# Mutations in a nanobody against an ArnR1-like protein

The target is the ArnR1-like winged helix-turn-helix domain-containing protein from Sulfodiicoccus acidiphilus.

Target sequence: MRMLNKRELAIYLELRRKFGYLPFNIGDALSHMRPYFSPKVVLSVLRYLIKSGLVSEIDNFTFKLNDLEDYLFIDVVYPYLLRKASLRRRSQR

Starting nanobody, numbered sequentially along the chain: QVQLQESGGGLVQAGGSLRLSCAASGSGFNIIYMGWYRQAPGKQRELLASISFSGRIIYADSVKDRFTISRDNAKNTVYLQINSLKPEDTAVYYCNSGVVTDGGNRGVYWGQGTQVTVSS

Predicted starting complex, target first:
């Protein structure tokens, strides 16, 4: 999985500022982001954020943000640290 | 696959309390969050509480004085203590969970629900 670009991060963090981690309706999200990005752009970014695990689709029109730090620990930090520990145990045997 | 099983619902008199449980079972997944929702007949499903991987807790304003979410990570189980129950709390209570599988896929799973009925 690639790192978030500036646009993706901005959309995630602005939605987090507006809605926190409470469920939100897609229409409300598109309306809130309208001064900055078209609905097409916001939808495209949301699809990627869902694929990456930073957004969960609760139902067809309702979403929630997941915690960015939790995502990083689950997907990046813990897999990396477990791999490093495994390699270290092997080299010390 | 992930299965969520709620328990602890039932009939209770107004002013009473219940403790709901939701256990996540299966293999090949990690929990991103677990949460509780409810749905009364003819109404939209509403969030009550959730707890994230790191322990961040969120409550809906309507219930934060009466409901408490907690978890037991060793059992992949989340609990909802519901106190001072009112007839308006009558609903089906659902557990949900956002997970990541060993294949890297992300998903949201729902339990089948447990009925809570509060009599006056």
């Amino acid at each position: 999985m690639r790192m978030l670009n500036k646009r993706e991060l901005a959309i995630y963090l602005e939605l987090r500022r507006k809605f926190g981690y409470l469920p939100f309706n897609i229409g409300d999200a598109l309306s809130h982001m309208r001064p900055y990005f078209s609905p097409k752009v916001v939808l495209s970014v949301l699809r990627y954020l869902i694929k990456s695990g930073l957004v969960s689709e609760i139902d067809n029109f309702t979403f929630k943000l997941n915690d960015l730090e939790d995502y990083l620990f689950i997907d990046v930090v813990y897999p990396y640290l477990l791999r490093k520990a495994s390699l270290r145990r092997r080299s010390q045997r | 696959q992930v299965q969520l099983q709620e328990s602890g619902g039932g009939l209770v008199q107004a002013g009473g309390s219940l403790r709901l449980s939701c256990a996540a079972s299966g293999s090949g997944f990690n929990i991103i969050y677990m949460g509780w929702y409810r749905q009364a007949p003819g109404k939209q499903r509403e969030l009550l509480a959730s707890i994230s991987f790191s322990g961040r807790i969120i409550y809906a304003d309507s219930v934060k004085d009466r409901f408490t979410i907690s978890r037991d990570n060793a059992k992949n189980t989340v609990y909802l203590q519901i106190n001072s129950l009112k007839p308006e709390d009558t609903a089906v209570y659902y557990c949900n969970s956002g997970v990541v599988t060993d294949g890297g896929n992300r998903g949201v799973y729902w339990g089948q629900g447990t009925q809570v009925t509060v009599s006056s």

All structures and binding outcomes here come from computational prediction, and none has been measured.

1. The first variant combines S54R, R56K and I58L in the nanobody's CDR2. S54 hydrogen-bonds to target D70, R56 lies against target Y21 and forms a salt bridge with D67, and binder I58 touches target Y21 and L22. Predicted affinity is lower, so the starting design remains the parent sequence. The variant cannot be placed reliably on the target, which leaves the cause open.

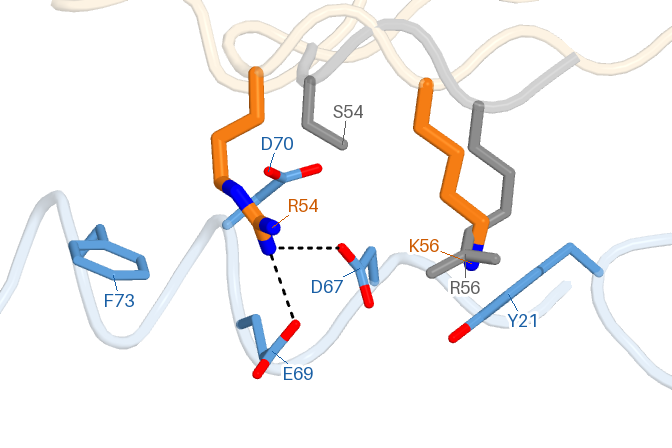
S54R and R56K near target Y21, D67, E69, D70 and F73, with old side chains gray, new ones orange and target residues blue. These views use one predicted model apiece and draw its polar contacts as dashes; only those that persist from model to model count as bonds in the text.

2. V108L lengthens a CDR3 side chain that rests on target S56. The variant underperforms in silico. No dependable binding mode emerges, so crowding by the longer leucine is only a guess.

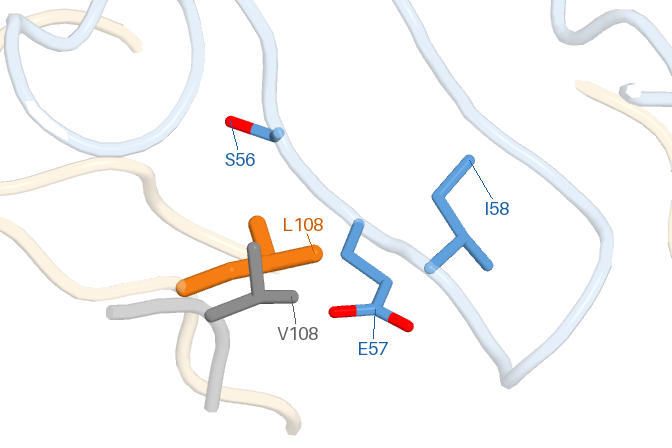
V108L beside target S56, E57 and I58.

3. Y33L and F53N replace two aromatic rings. Y33, in CDR1, covers target S56, K64 and N66. F53, in CDR2, contacts target D70, F73 and I74, with a backbone hydrogen bond to D70. This variant is predicted to bind more weakly, and its placement is uncertain. Losing the broad surface of either ring could be responsible.

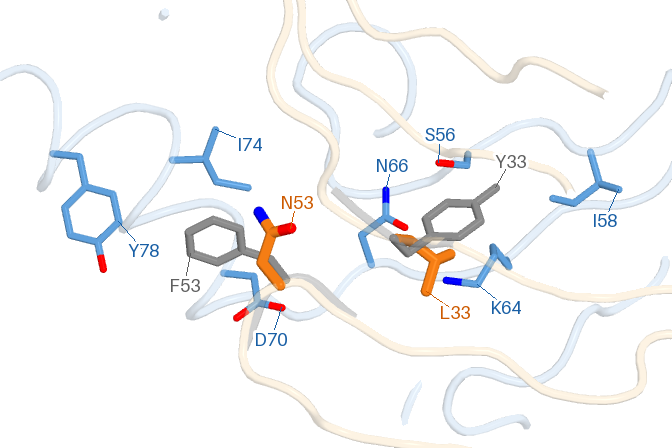
F53N and Y33L overlaid on the earlier pose, with target S56, K64, N66, D70 and I74.

4. Next come F53L, N105G and V108I. F53 sits against target D70, F73 and I74, V108 meets target S56, and N105 in CDR3 has no steady partner. Predicted affinity falls. With no trustworthy complex to inspect, the loss cannot be assigned to any one mutation.

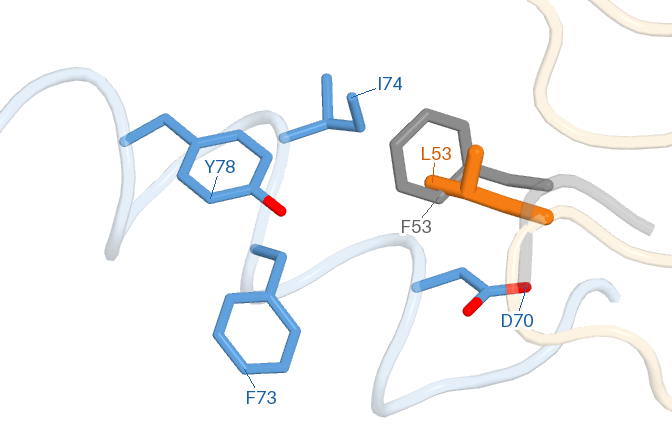
F53L with target D70, F73, I74 and Y78.

5. Y33W enlarges the CDR1 ring lying over target S56, K64 and N66. The variant is predicted to bind far more tightly and becomes the parent sequence. W33 hydrogen-bonds to target S56 and N66 and packs against S56, I58 and K64, while binder W110 gains a hydrogen bond to the backbone of target I58. The indole probably suits this partly polar patch because it offers more surface while retaining a hydrogen-bond donor.

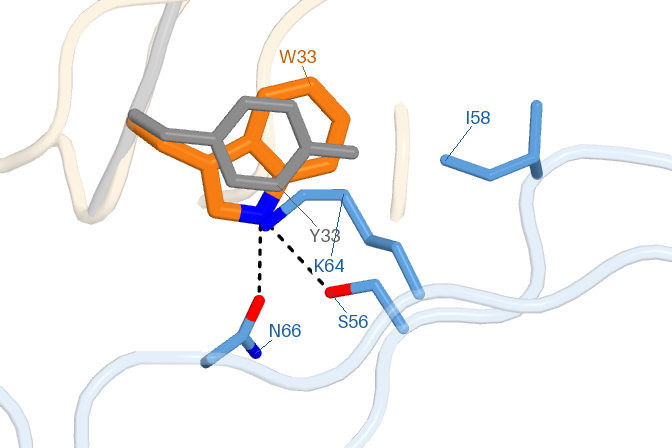
Y33W among target S56, I58, K64 and N66.

6. W33Y restores tyrosine at the patch around target S56 and N66, alongside G55D and V108T. G55 in CDR2 has no regular contact, and V108 now only grazes target S56 and E57. The combination underperforms in silico. Y33 keeps the hydrogen bonds but packs only against target N66, D55 finds no partner, and T108 brushes target S56. Backbone hydrogen bonds between binder F53 and target D70, and binder W110 and target I58, disappear. The smaller ring is a plausible cause, though it is not isolated.

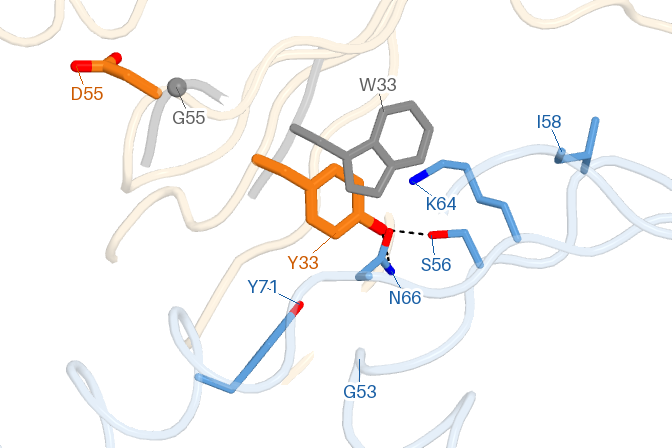
W33Y and G55D with target G53, S56, I58, K64, N66 and Y71.

7. V108N puts an amide where valine skims target S56 and E57. Predicted affinity is essentially unchanged, and the parent sequence keeps valine. N108 is just as loosely engaged, although W33 shifts toward target N66 and binder I32 picks up target D70 and Y71. This peripheral position seems to tolerate polarity.

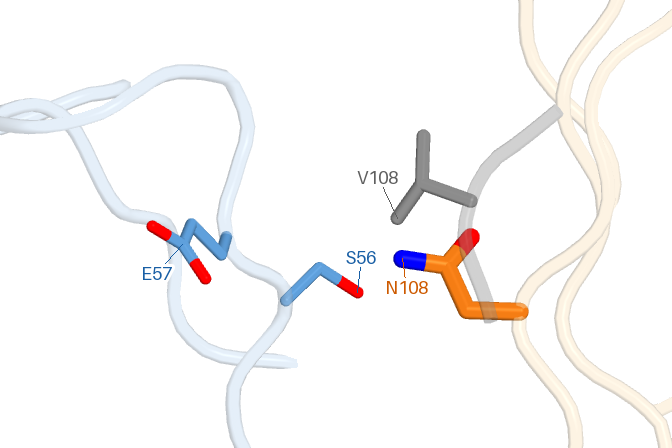
V108N next to target S56 and E57.

8. S54A removes a hydroxyl that bonds to target D70, and I58M changes the binder residue resting on target Y21 and L22. The pair is predicted to bind more weakly. A54 retains only the backbone bond to D70, M58 touches only L22, and W33 loses contact with target S56 and I58. Either the missing hydroxyl or the altered packing could account for the decline.

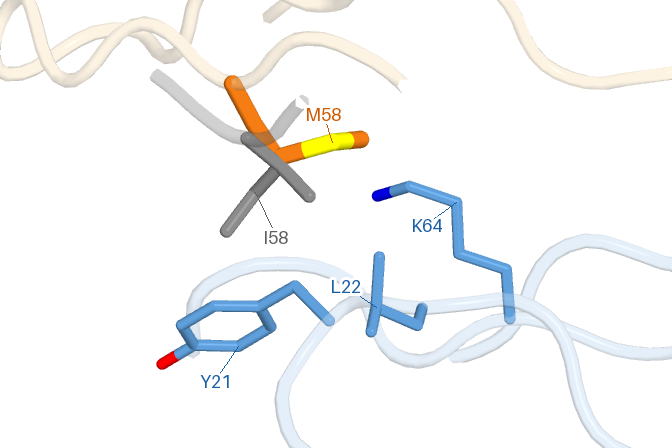
Binder I58M with target Y21, L22 and K64.

9. W33L puts an aliphatic side chain in place of the indole spanning target S56, I58, K64 and N66. Predicted affinity is much lower, and no well-defined complex results. Leucine has neither a flat ring nor a side-chain donor, both of which this patch appears to favor.

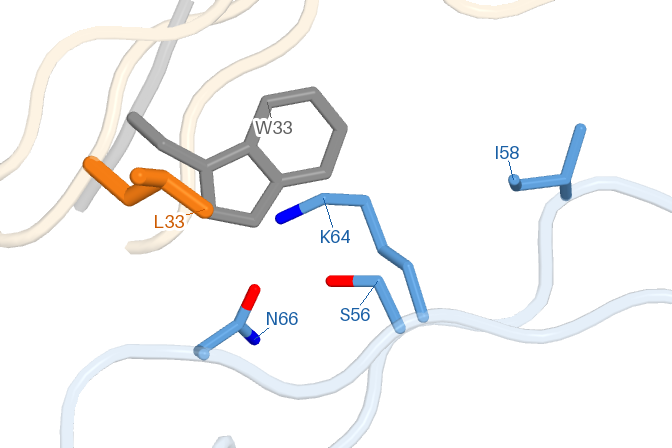
W33L with target S56, I58, K64 and N66.

10. R56P and V108I alter the arginine that engages target Y21 and D67 and the valine at the edge of target S56 and E57. The variant underperforms by a wide margin in silico. P56 still touches Y21 but cannot form the salt bridge. I108 settles against S56, while W33 loses its hydrogen bond there and its packing on target I58 and K64. The lost charge is a likely contributor, though proline's rigidity or the bulkier isoleucine may also matter.

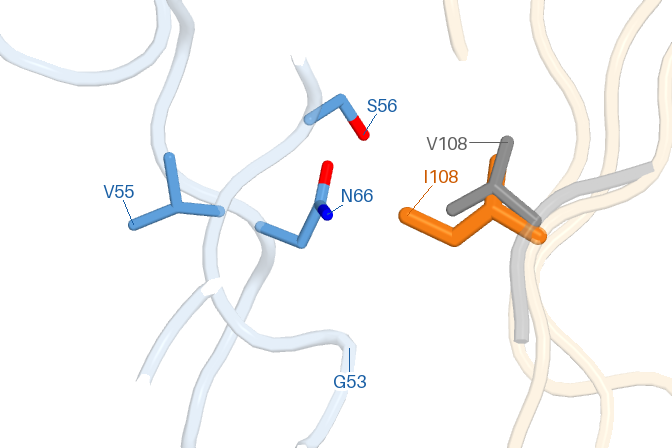
V108I near target G53, V55, S56 and N66, with the old binder overlaid on the new pose.

11. F53V shrinks a side chain that, in the current parent sequence, reaches target D70, I74 and Y78. Binding is predicted to be far weaker. V53 touches only D70 and loses the backbone hydrogen bond to it. Valine is probably too short to reach the hydrophobic face of this target helix.

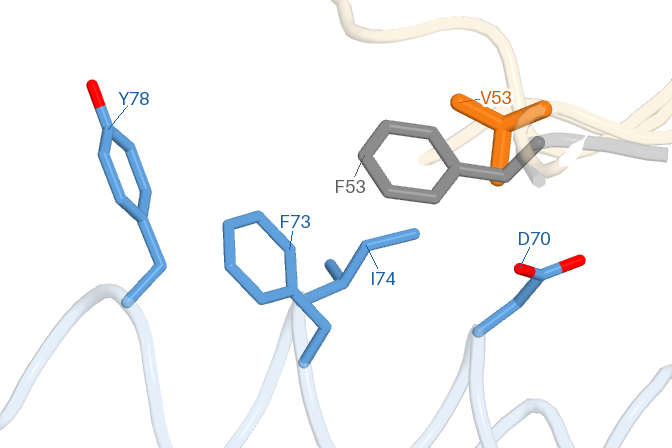
F53V beside target D70, F73, I74 and Y78.

12. F53N and R56K change the ring on target D70, I74 and Y78 and the arginine on target Y21 and D67. Predicted affinity drops sharply. K56 preserves the D67 salt bridge but leaves Y21, N53 keeps only I74, and W110 loses its hydrogen bond to target I58. Retaining the charge is apparently not enough when the surrounding packing and hydrogen bonds go.

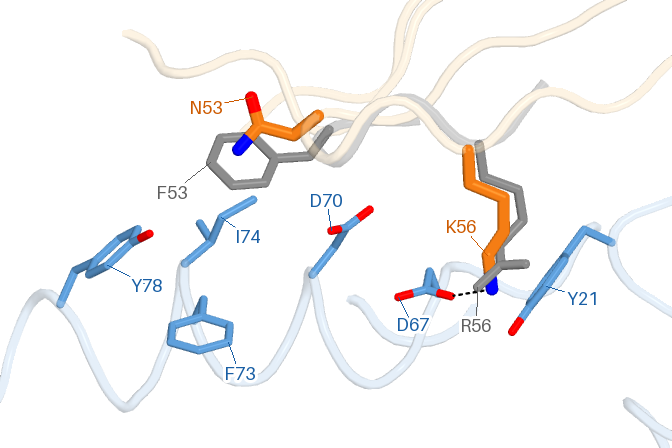
F53N and R56K with target Y21, D67, D70, F73, I74 and Y78.

13. W33Q replaces the indole on target S56, I58, K64 and N66, while I58K puts a charge at the binder position touching target Y21 and L22. This variant is predicted to bind much more weakly and has no reliable docked arrangement. Both mutations trade hydrophobic bulk for flexible polar chains, which may undermine both patches.

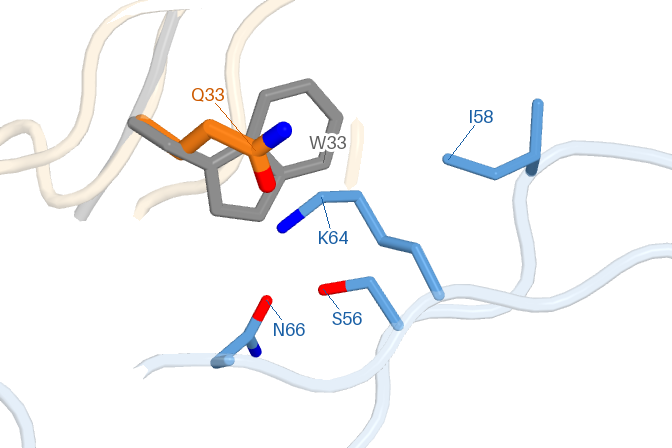
W33Q overlaid on the earlier pose, with target S56, I58, K64 and N66.

14. W33Y and V108T return without G55D, changing the ring over target S56, I58, K64 and N66 and the valine near target S56 and E57. The pair strongly underperforms in silico. Both new residues hydrogen-bond to S56, but Y33 packs only against N66, and W110 loses its bond to target I58. Reduced ring packing again looks relevant, although the contacts do not clearly explain why the loss exceeds that of variant 6.

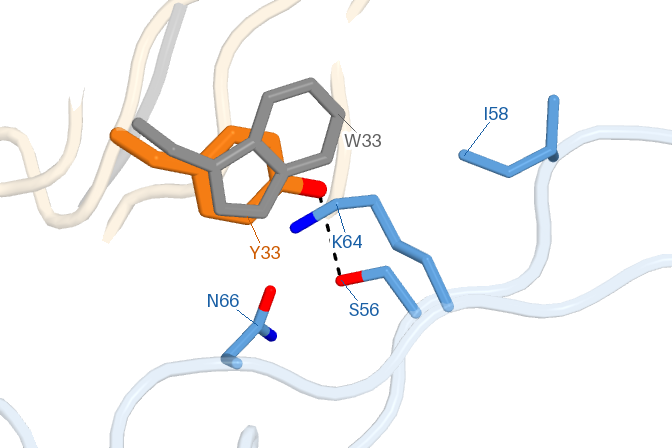
W33Y among target S56, I58, K64 and N66.

15. I32M, F53L and V108N span all three CDRs. I32 touches target I74, F53 lies on target D70, I74 and Y78, and V108 grazes target S56 and E57. Predicted affinity is higher, and all three join W33 in the parent sequence. M32 spreads across D70, Y71 and I74, L53 keeps D70 and I74 along with the backbone hydrogen bond, and N108 bonds to the backbone of E57. These contacts seem to outweigh losses that include the hydrogen bonds from W33 to target S56 and from binder S52 to target D70. V108N alone was neutral in variant 7, and no single mutation can be credited.

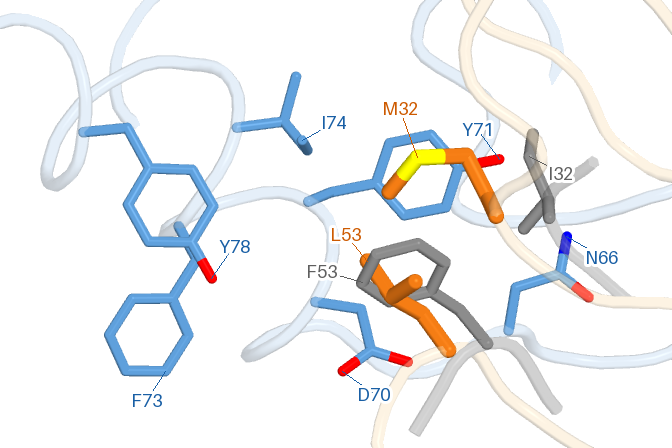
F53L and I32M with target N66, D70, Y71, F73, I74 and Y78.

16. S52L, L53M and R56S all fall in CDR2. Binder S52 lightly contacts target D67 and D70, L53 sits on target D70 and I74, and R56 engages target Y21 and D67. The variant is predicted to bind far more weakly, with no convincing placement on the target. Serine cannot make the salt bridge, and leucine at 52 may crowd the aspartates, but these effects cannot be separated.

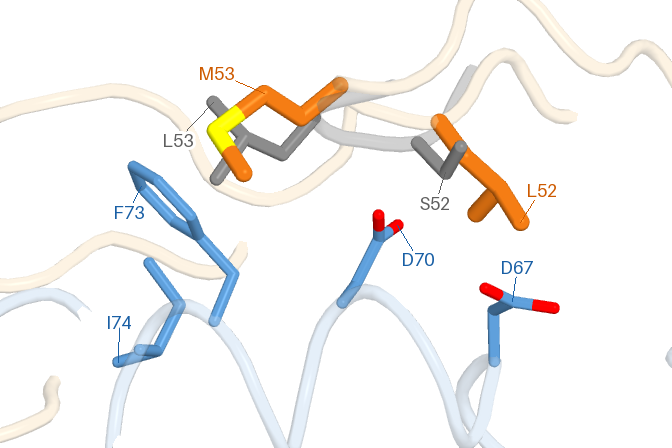
Binder L53M and S52L near target D67, D70, F73 and I74.

17. W33Y is now paired with R106K. W33 contacts target S56, K64 and N66, while R106 in CDR3 touches target S52 and G53, bonds to that serine's backbone and forms a salt bridge with target D75. Predicted affinity holds about level, and the parent sequence stays. K106 retains both polar interactions, and Y33 bonds to S56 and packs against N66. Binder M32 and S54 lose some contacts, but binder R45 and S52 gain hydrogen bonds to target D59 and D67, respectively, which may offset the smaller ring.

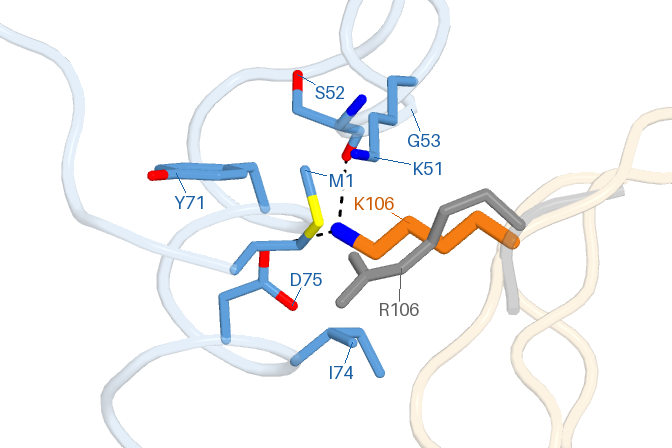
R106K with target M1, K51, S52, G53, Y71, I74 and D75.

18. N30R in CDR1 and N105Y in CDR3 replace asparagines that have no lasting target contact. The variant outperforms the parent sequence in silico, and both mutations are carried forward. R30 packs against target I74, presumably through its aliphatic stem, while Y105 finds no steady partner and binder V100 leaves target Y71. Added coverage of I74 may help, though an indirect effect of Y105 cannot be excluded.

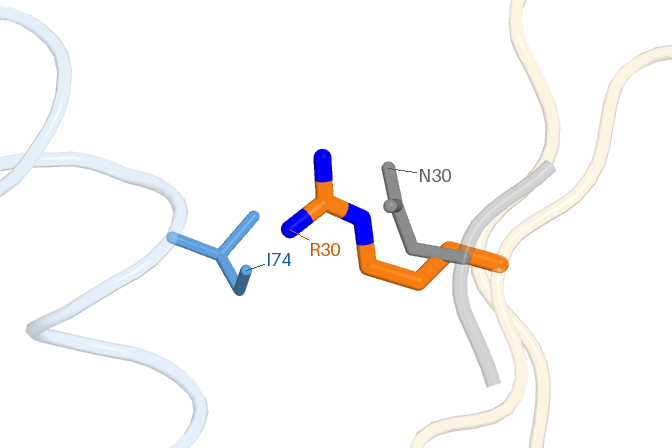
N30R beside target I74.

19. I58T changes the binder residue now resting on target Y21, and G103S changes a CDR3 glycine with no regular contact. The variant performs about the same in silico and is not kept. T58 touches target Y21 and L22, and S103 remains unengaged. Threonine's branched shape may preserve enough of isoleucine's packing.

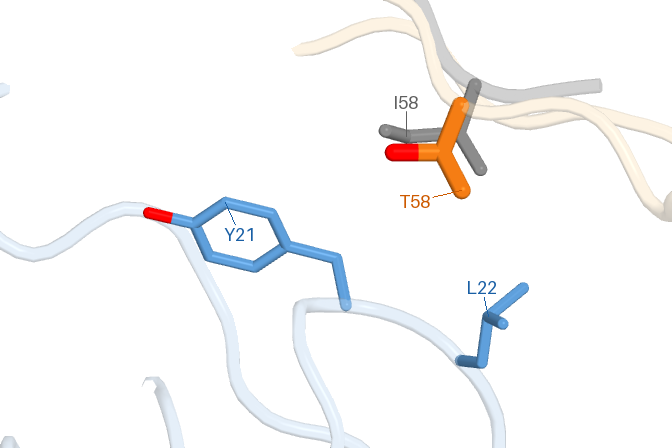
Binder I58T with target Y21 and L22.

The best design overall is variant 18, which carries N30R, I32M, Y33W, F53L, N105Y and V108N. Its interface is modelled with confidence, and it is predicted to bind far more tightly than the starting nanobody.

Final sequence: QVQLQESGGGLVQAGGSLRLSCAASGSGFRIMWMGWYRQAPGKQRELLASISLSGRIIYADSVKDRFTISRDNAKNTVYLQINSLKPEDTAVYYCNSGVVTDGGYRGNYWGQGTQVTVSS

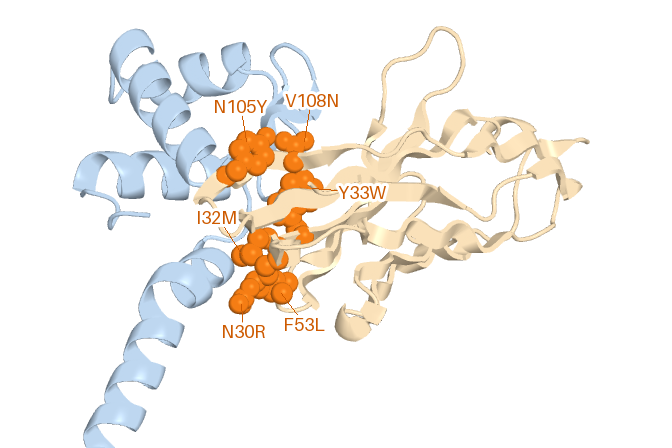
The whole final complex, with the target pale blue, the binder pale orange and side chains that differ from the start as orange spheres.

Against this target, the predictions favor a large aromatic residue able to hydrogen-bond at binder position 33, over target S56, K64 and N66. Tryptophan gives the only gain traced to a single mutation, although tyrosine keeps pace in one later combination. Along the target helix bearing D70, Y71 and I74, they favor side chains with nonpolar reach: leucine or phenylalanine at 53 and, on evidence from combined mutations, methionine at 32 and arginine at 30.

The favored designs also pair the target's aspartates, with binder R56 on D67, S54 on D70, and a positive charge at 106 on D75. Framework residues add packing, with L47 on target P23 and both Y37 and W110 on target I58. Binder position 58 accepts isoleucine or threonine against target Y21, and 108 accepts valine or asparagine. The predictions argue most directly against leucine at 33 or 108 and valine at 53. Less directly, they disfavor glutamine at 33, asparagine at 53, lysine at 58, and giving up the hydroxyl at 54 or the arginine at 56.